Nanobody variants against a cupin domain-containing protein

The starting design is a 123-residue nanobody (VHH) that sits against strands and adjoining loops of a cupin domain-containing protein from Halobacteria. Nothing here is measured: structures and binding effects alike are computational predictions.

Target sequence: MDGITVTTQAELEEPDRTVDVSRQVVFETEDTIMIQSRVAGGVTTRWHHNGDRHVYGYVVKGHAILEYGPTGDASIDLDAGDFVYVPPQTIRRVVNPTDEDWTIVISFIGSGPPAVSVDGPQSEVE

Starting design: EVQLVESGGGVVQPGGSLRLSCAASGFIFSLNRMYWYRQAAGIERELIASISKDGSAYYVDSVKGRFTISRDNSENTMYLQMNSLRAEDTGLYYCAAIPKKPPPGSGLKHRYWGQGTLVTVSS

Here is the predicted structure of the unmutated complex.
């Protein structure tokens, strides 16, 4: 980036309301991808992880539950105004139990794919 | 130790009202979303209402307009005001939370449940 850059909400395309999950890229630099992501009401996303990237998020609106852990039974509420950090290789999914959109801004820091789908939670008990 | 203790259940005629309470301890109540679930015989627990840390309420369609969730952060207590009760509201009522604990990032986080309080709506 050649200096201070601003992207306004008006410059982002409206989220595609016909899909369950939409992502809008806000900034992309060598080691950082910043997105705004929307999960529609009633949606459970696929299980996925963030590879080698660190994830830093801020919830813009709504309520969702992040499910994670070796058996998938650990969970965290993600409400508007919350900040979230996800370390590398963390298998998780998002559940929106409400009838409203859940919106989060996410920065993926590092290299490689920012999201890798997997078939389900895996036991990490050693 | 996280504890959630429901009270206020009882027997009531159709059309009646009850007020449930959930006393919470062992975590920072004011930082947490709180939940009410209901379990009828032979059915899985179902979410019926939740309330954010800031007091914003969510209700499932079957209770909208009849039930009101509220919280008192100074008393670490959540409430459920149930009006216009119906036979299908009969069940065991649980409060729940996924506690946020300092410091951030410590350990796996899980949903905790109270023991439940029984509501019976019968003529």
């Amino acid at each position: 980036m050649d200096g201070i850059t601003v992207t306004t909400q008006a410059e982002l395309e409206e989220p595609d309301r016909t899909v369950d999950v939409s992502r809008q890229v806000v900034f992309e630099t060598e080691d950082t991808i910043m997105i705004q992501s929307r999960v529609a009401g009633g949606v459970t996303t696929r299980w996925h992880h963030n590879g080698d990237r660190h994830v830093y998020g801020y919830v813009v609106k709504g309520h969702a539950i992040l499910e994670y852990g070796p058996t998938g039974d650990a969970s965290i509420d993600l409400d508007a105004g919350d900040f979230v950090y996800v370390p590398p290789q963390t298998i998780r999914r998002v559940v929106n139990p409400t009838d409203e959109d859940w919106t989060i801004v996410i920065s993926f820091i590092g290299s490689g794919p920012p999201a890798v789908s997997v078939d389900g939670p895996q036991s990490e008990v050693e | 130790e996280v504890q959630l203790v429901e009270s206020g259940g009882g027997v009531v005629q159709p059309g009646g009202s009850l007020r449930l309470s959930c006393a919470a301890s062992g975590f920072i109540f004011s930082l947490n979303r709180m939940y009410w679930y209901r379990q009828a015989a032979g059915i899985e627990r179902e979410l019926i209402a939740s309330i954010s840390k800031d007091g914003s309420a969510y209700y499932v369609d079957s209770v909208k307009g009849r039930f009101t969730i509220s919280r008192d952060n100074s008393e670490n207590t959540m409430y459920l005001q149930m009006n216009s009760l119906r036979a299908e509201d009969t069940g065991l009522y649980y409060c729940a939370a996924i506690p946020k604990k300092p410091p951030p990032g410590s350990g796996l986080k899980h949903r905790y449940w109270g023991q439940g309080t029984l509501v019976t709506v019968s003529s």

Numbering is sequential along each chain, with no antibody scheme applied. In CDR1, binder R33 and Y35 lie against target H63 and D77. CDR3 follows the target from D73 to D77, with binder I98, L108 and H110 supplying packing and the backbone of binder K109 pairing with target S75. The patch is acidic, and binder R33 forms a salt bridge with target D79, binder K53 and K100 with target D82, and framework K64 with target D99. In CDR2, Y58 reaches the target loop at P97 and T98. Each step applies a mutation to the current lead, meaning the best design so far.

Step 1. R33K ranks worse than the starting design. In CDR1, the arginine hydrogen-bonds to target H63, rests against H63 and D77, and forms a salt bridge with D79. The lysine variant cannot be placed reliably, so its contacts are unknown. Since lysine keeps the charge, arginine's reach and flat guanidinium group probably matter too.

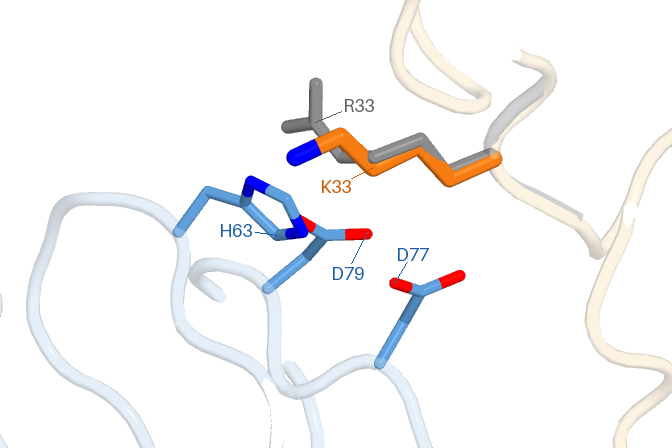
R33K laid onto the earlier design's pose, with the old side chain in gray, the new one in orange, and target H63, D77 and D79 in blue. Dashes in these pictures mark polar contacts in a single prediction; the text counts only contacts that most of the models share.

Step 2. With Y35F, predicted affinity is lower. This CDR1 tyrosine both touches and hydrogen-bonds to target H63 and D77. Phenylalanine keeps the ring but lacks the hydroxyl. Although the variant has no dependable pose, the loss of that polar group is the natural explanation.

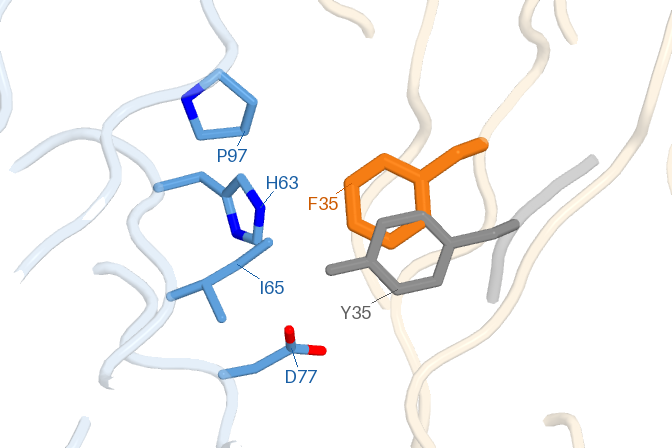
Y35F with target H63, I65, D77 and P97.

Step 3. L108D has a negative predicted effect. The CDR3 leucine nestles against target Y68 and A74, while the aspartate's placement is uncertain. A carboxylate is costly to strip of water and adds negative charge near an acidic patch, either of which could account for the result.

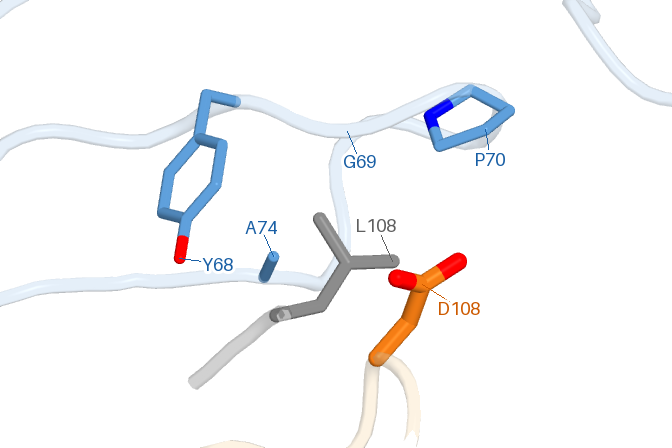
L108D superimposed on the earlier design's pose, beside target Y68, G69, P70 and A74.

Step 4. K100S is inferior by the score. The lysine, in CDR3, forms a salt bridge with target D82. No trustworthy arrangement emerges for the variant, but short, neutral serine cannot form an ion pair, which suggests that the charge is useful here.

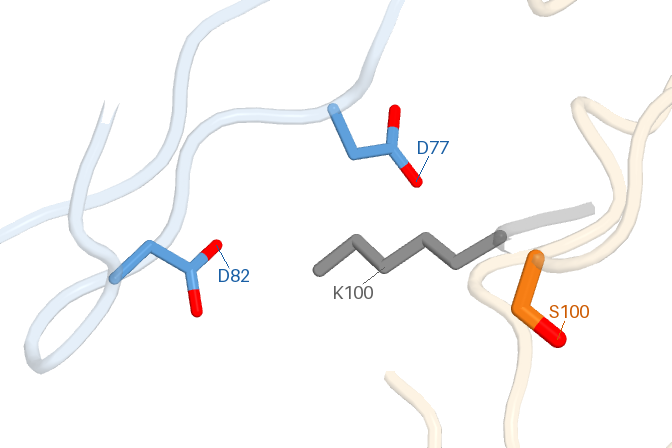
K100S near target D77 and D82.

Step 5. After I98L, computed binding goes down. The CDR3 isoleucine lies across target S75, I76 and D77. Leucine has the same size and similar hydrophobicity but branches farther from the backbone. Its contacts are unresolved, so a poorer fit of shape is only an inference.

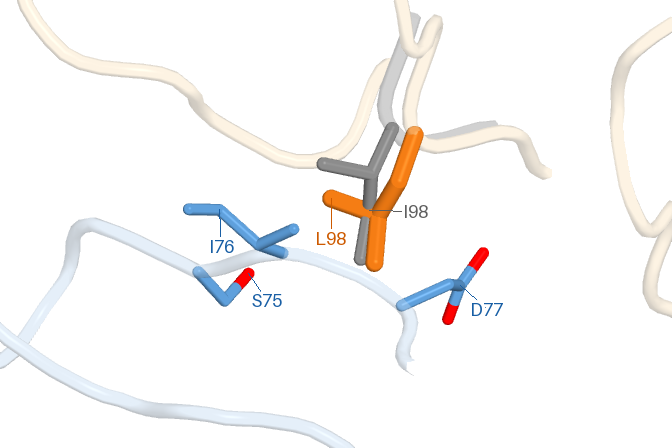
I98L alongside target S75, I76 and D77.

Step 6. R111L ranks worse. This CDR3 arginine only grazes target I65 and S75, and the leucine variant yields no reliable complex. Such slight contacts do not explain the drop.

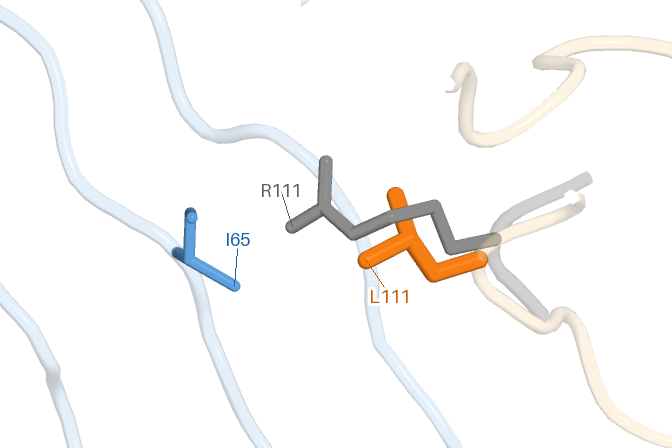
R111L with target I65.

Step 7. For I98F, the predicted effect is negative. A large aromatic ring replaces the isoleucine over target S75, I76 and D77. It may be too bulky for that space, though there is no convincing pose to check this against. The starting design is still the current lead.

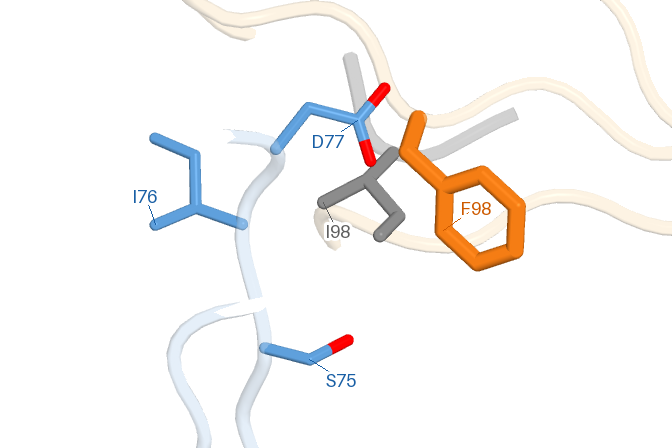
I98F beside target S75, I76 and D77.

Step 8. H110Y ranks better and becomes the current lead. The CDR3 histidine sits against target D73 and A74, and tyrosine keeps the same partners. Its larger ring may cover that surface more fully, but the contacts alone do not show why it is preferred.

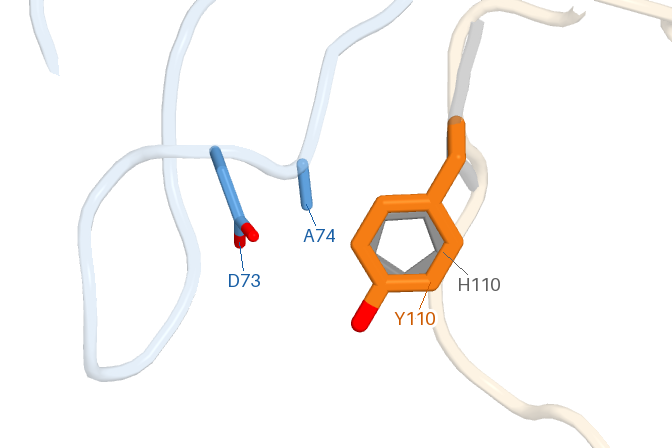
H110Y next to target D73 and A74.

Step 9. Y35F, now in the design carrying Y110, is far inferior by the score. Binder Y35 still hydrogen-bonds to target H63 and D77, and removing its hydroxyl again leaves the binding mode uncertain. The gain in CDR3 apparently does not make this CDR1 interaction dispensable.

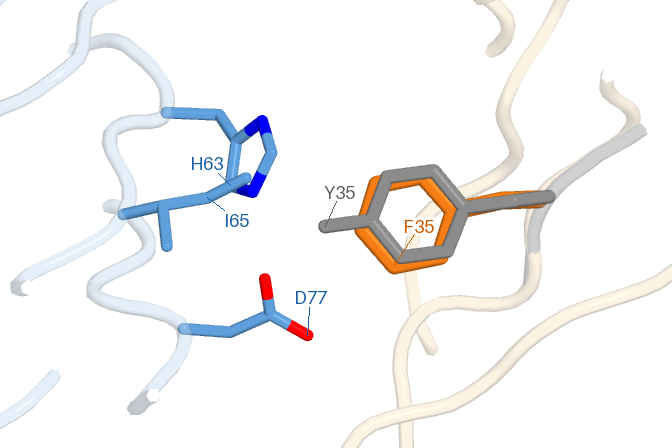
Y35F among target H63, I65 and D77.

Step 10. With I98V, predicted affinity is much lower. Valine keeps isoleucine's branch next to the backbone but is a carbon shorter. The variant cannot be positioned with confidence, though a plausible reading is that the smaller side chain underfills the space over target S75, I76 and D77.

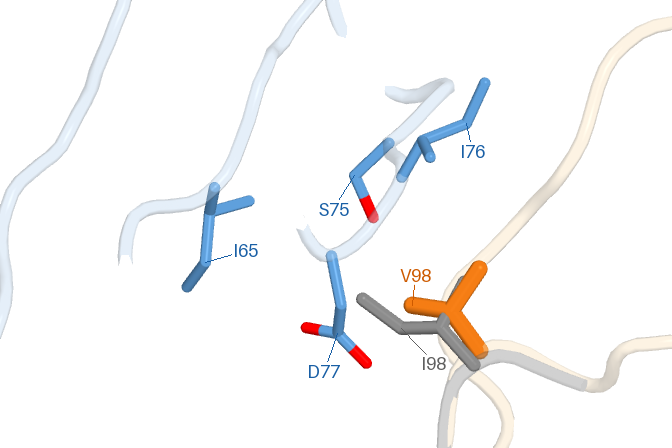
I98V with target I65, S75, I76 and D77.

Step 11. I98T has a strongly negative predicted effect. Threonine is about the size of valine and brings a hydroxyl to where isoleucine meets target S75, I76 and D77. Its own contacts are undetermined. Because valine also fares badly, reduced size could be explanation enough, without blaming polarity.

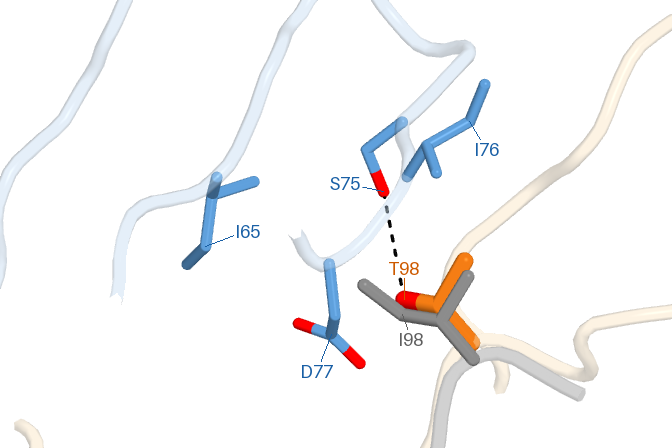
I98T near target I65, S75, I76 and D77.

Step 12. I98L, repeated with Y110 present, ranks far worse. Again, no dependable pose replaces isoleucine's packing on target S75, I76 and D77. Smaller, larger, more polar and differently branched side chains all lose here, which points to a need for isoleucine's particular shape.

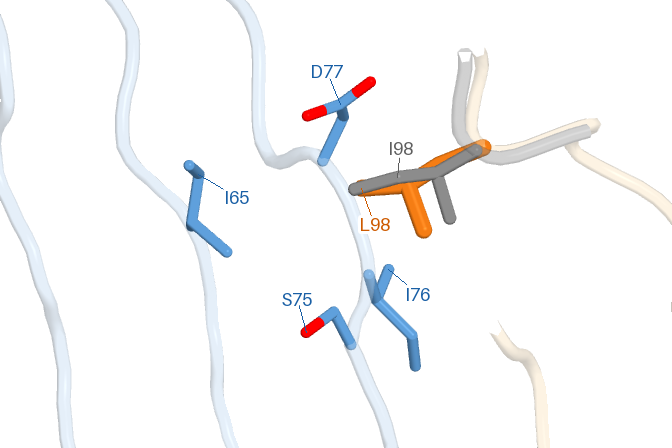
I98L shown with target I65, S75, I76 and D77.

Step 13. With K109A, computed binding goes up, and the mutation joins H110Y in the current lead. This CDR3 position hydrogen-bonds through its backbone to target Y68 and to the backbone of S75. Alanine preserves those bonds while giving up lysine's contact with target I76. Nearby, binder K100 gains a salt bridge to target D79, the backbone of binder G107 bonds to target Y68, and binder L108 reaches target P70, although binder I98 loses touch with target I76. The smaller side chain may let the loop settle more favorably.

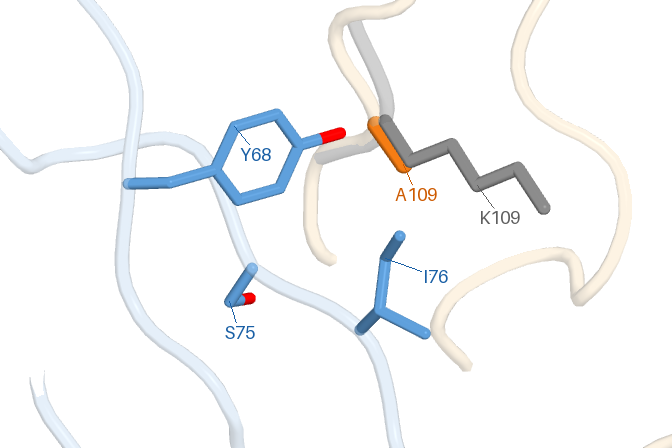
K109A beside target Y68, S75 and I76.

Step 14. R111P is superior by the score and is carried forward. The arginine by now only brushes target I65, whereas proline rests on target S75. Binder I98 picks up target I65 and regains I76, and binder Y58 adds contact with target D99. In exchange, binder R33 and Y35 stop packing against target D77, and binder K53 loses its salt bridge to target D82. Leucine did not help here in the starting design, so proline's restriction of the backbone is a likelier cause than simply removing arginine.

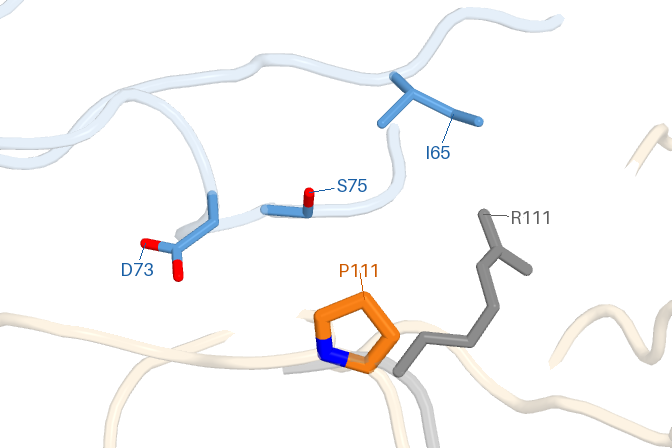
R111P with target I65, D73 and S75.

Step 15. The reversion A109K sends computed binding sharply down. In the current lead, alanine touches target I76 and keeps its backbone bonds to target Y68 and S75. Restoring lysine gives no reliable placement. The result agrees with step 13 and suggests that a long, charged side chain fits poorly here, despite the target's acidity.

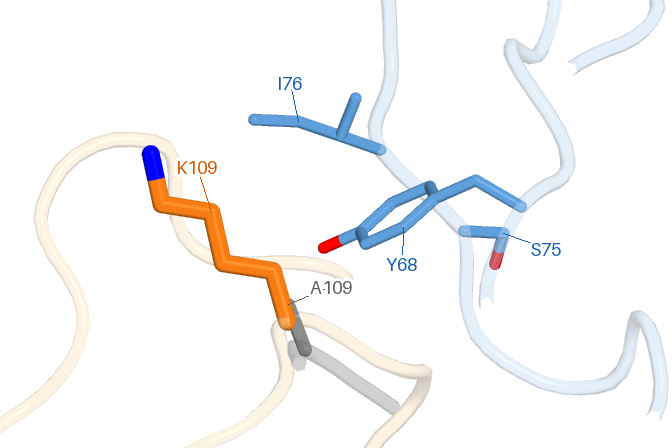
A109K near target Y68, S75 and I76.

Step 16. Y35D ranks far worse. The tyrosine now leans on target H63 while hydrogen-bonding to H63 and D77. Aspartate's contacts cannot be assigned, but it lacks the ring and the reach, and may be repelled by target D77. Taken with Y35F, this suggests that the position needs a hydroxyl held at tyrosine's distance.

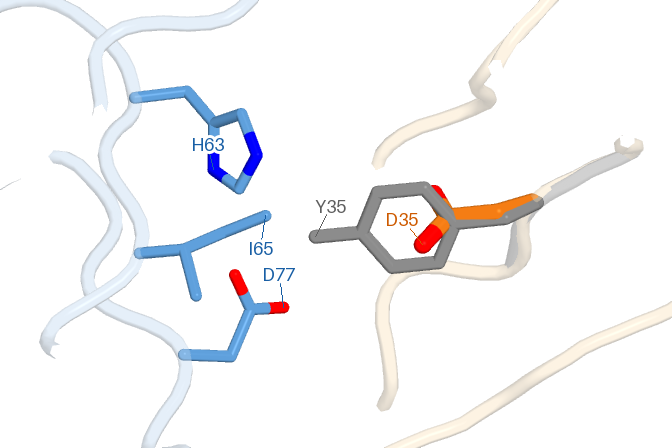
Y35D overlaid on the earlier design's pose, with target H63, I65 and D77.

Step 17. With K100S in the current lead, predicted affinity is much lower. Binder K100 now lies against target D77 and forms salt bridges with D79 and D82, while the serine variant again has no secure pose. The penalty is larger than in step 4, consistent with the lysine's wider role.

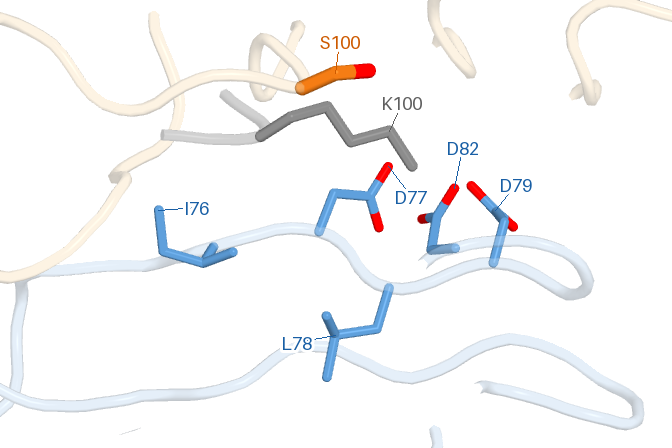
K100S placed on the earlier design's pose, with target I76, D77, L78, D79 and D82.

Step 18. Y58S ranks about the same, and the current lead keeps its tyrosine. That CDR2 residue hydrogen-bonds to the backbone of target P97 and covers P97, T98 and D99. Serine touches only T98, while binder Y35 gains contact with target I65 and binder P102 with target I76. Either those gains compensate or the tyrosine's contacts contribute little.

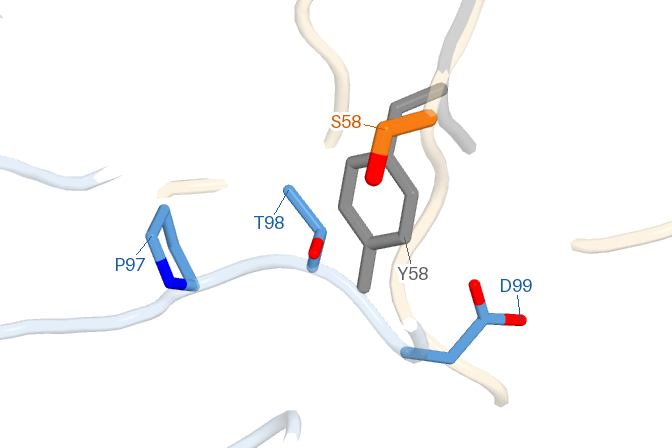
Y58S alongside target P97, T98 and D99.

The best design overall is K109A+H110Y+R111P, with all its mutations in CDR3. It ranks far better than the start, and its interface is predicted with moderate confidence.

Final design: EVQLVESGGGVVQPGGSLRLSCAASGFIFSLNRMYWYRQAAGIERELIASISKDGSAYYVDSVKGRFTISRDNSENTMYLQMNSLRAEDTGLYYCAAIPKKPPPGSGLAYPYWGQGTLVTVSS

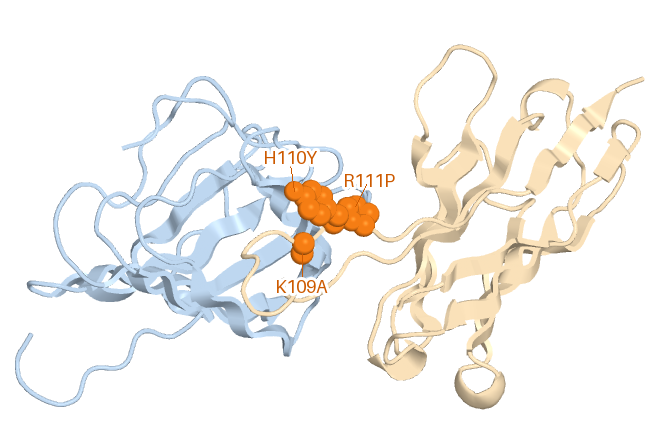
The whole final complex, with the target in pale blue, the binder in pale orange, and side chains that differ from the start as orange spheres.

The predictions favor a binder whose CDR3 fits closely along the target strand from A74 to D77. The backbones of binder P99 and A109 pair with target D77 and S75, respectively, and those of binder G107 and A109 bond to target Y68. Around them, the preferred binder side chains are isoleucine at 98, hydrophobic leucine at 108, small alanine at 109, tyrosine at 110 and proline at 111.

For the polar contacts, the predictions favor binder R33 facing target H63 and D79, binder Y35 bonding to target H63 and D77, and binder K100 pairing with target D79 and D82. Binder position 58 tolerates serine. Target D99 has a salt bridge with framework K64 and a like charge nearby in framework D61, but no step tests either position.

The changes to avoid, by these predictions, are reshaping binder I98, shortening R33 to lysine, removing the Y35 hydroxyl or the K100 charge, putting aspartate at 35 or 108, and using lysine at 109 or leucine at 111. Positive charge appears to help where it meets a target carboxylate, while along the strand a close fit seems to matter more.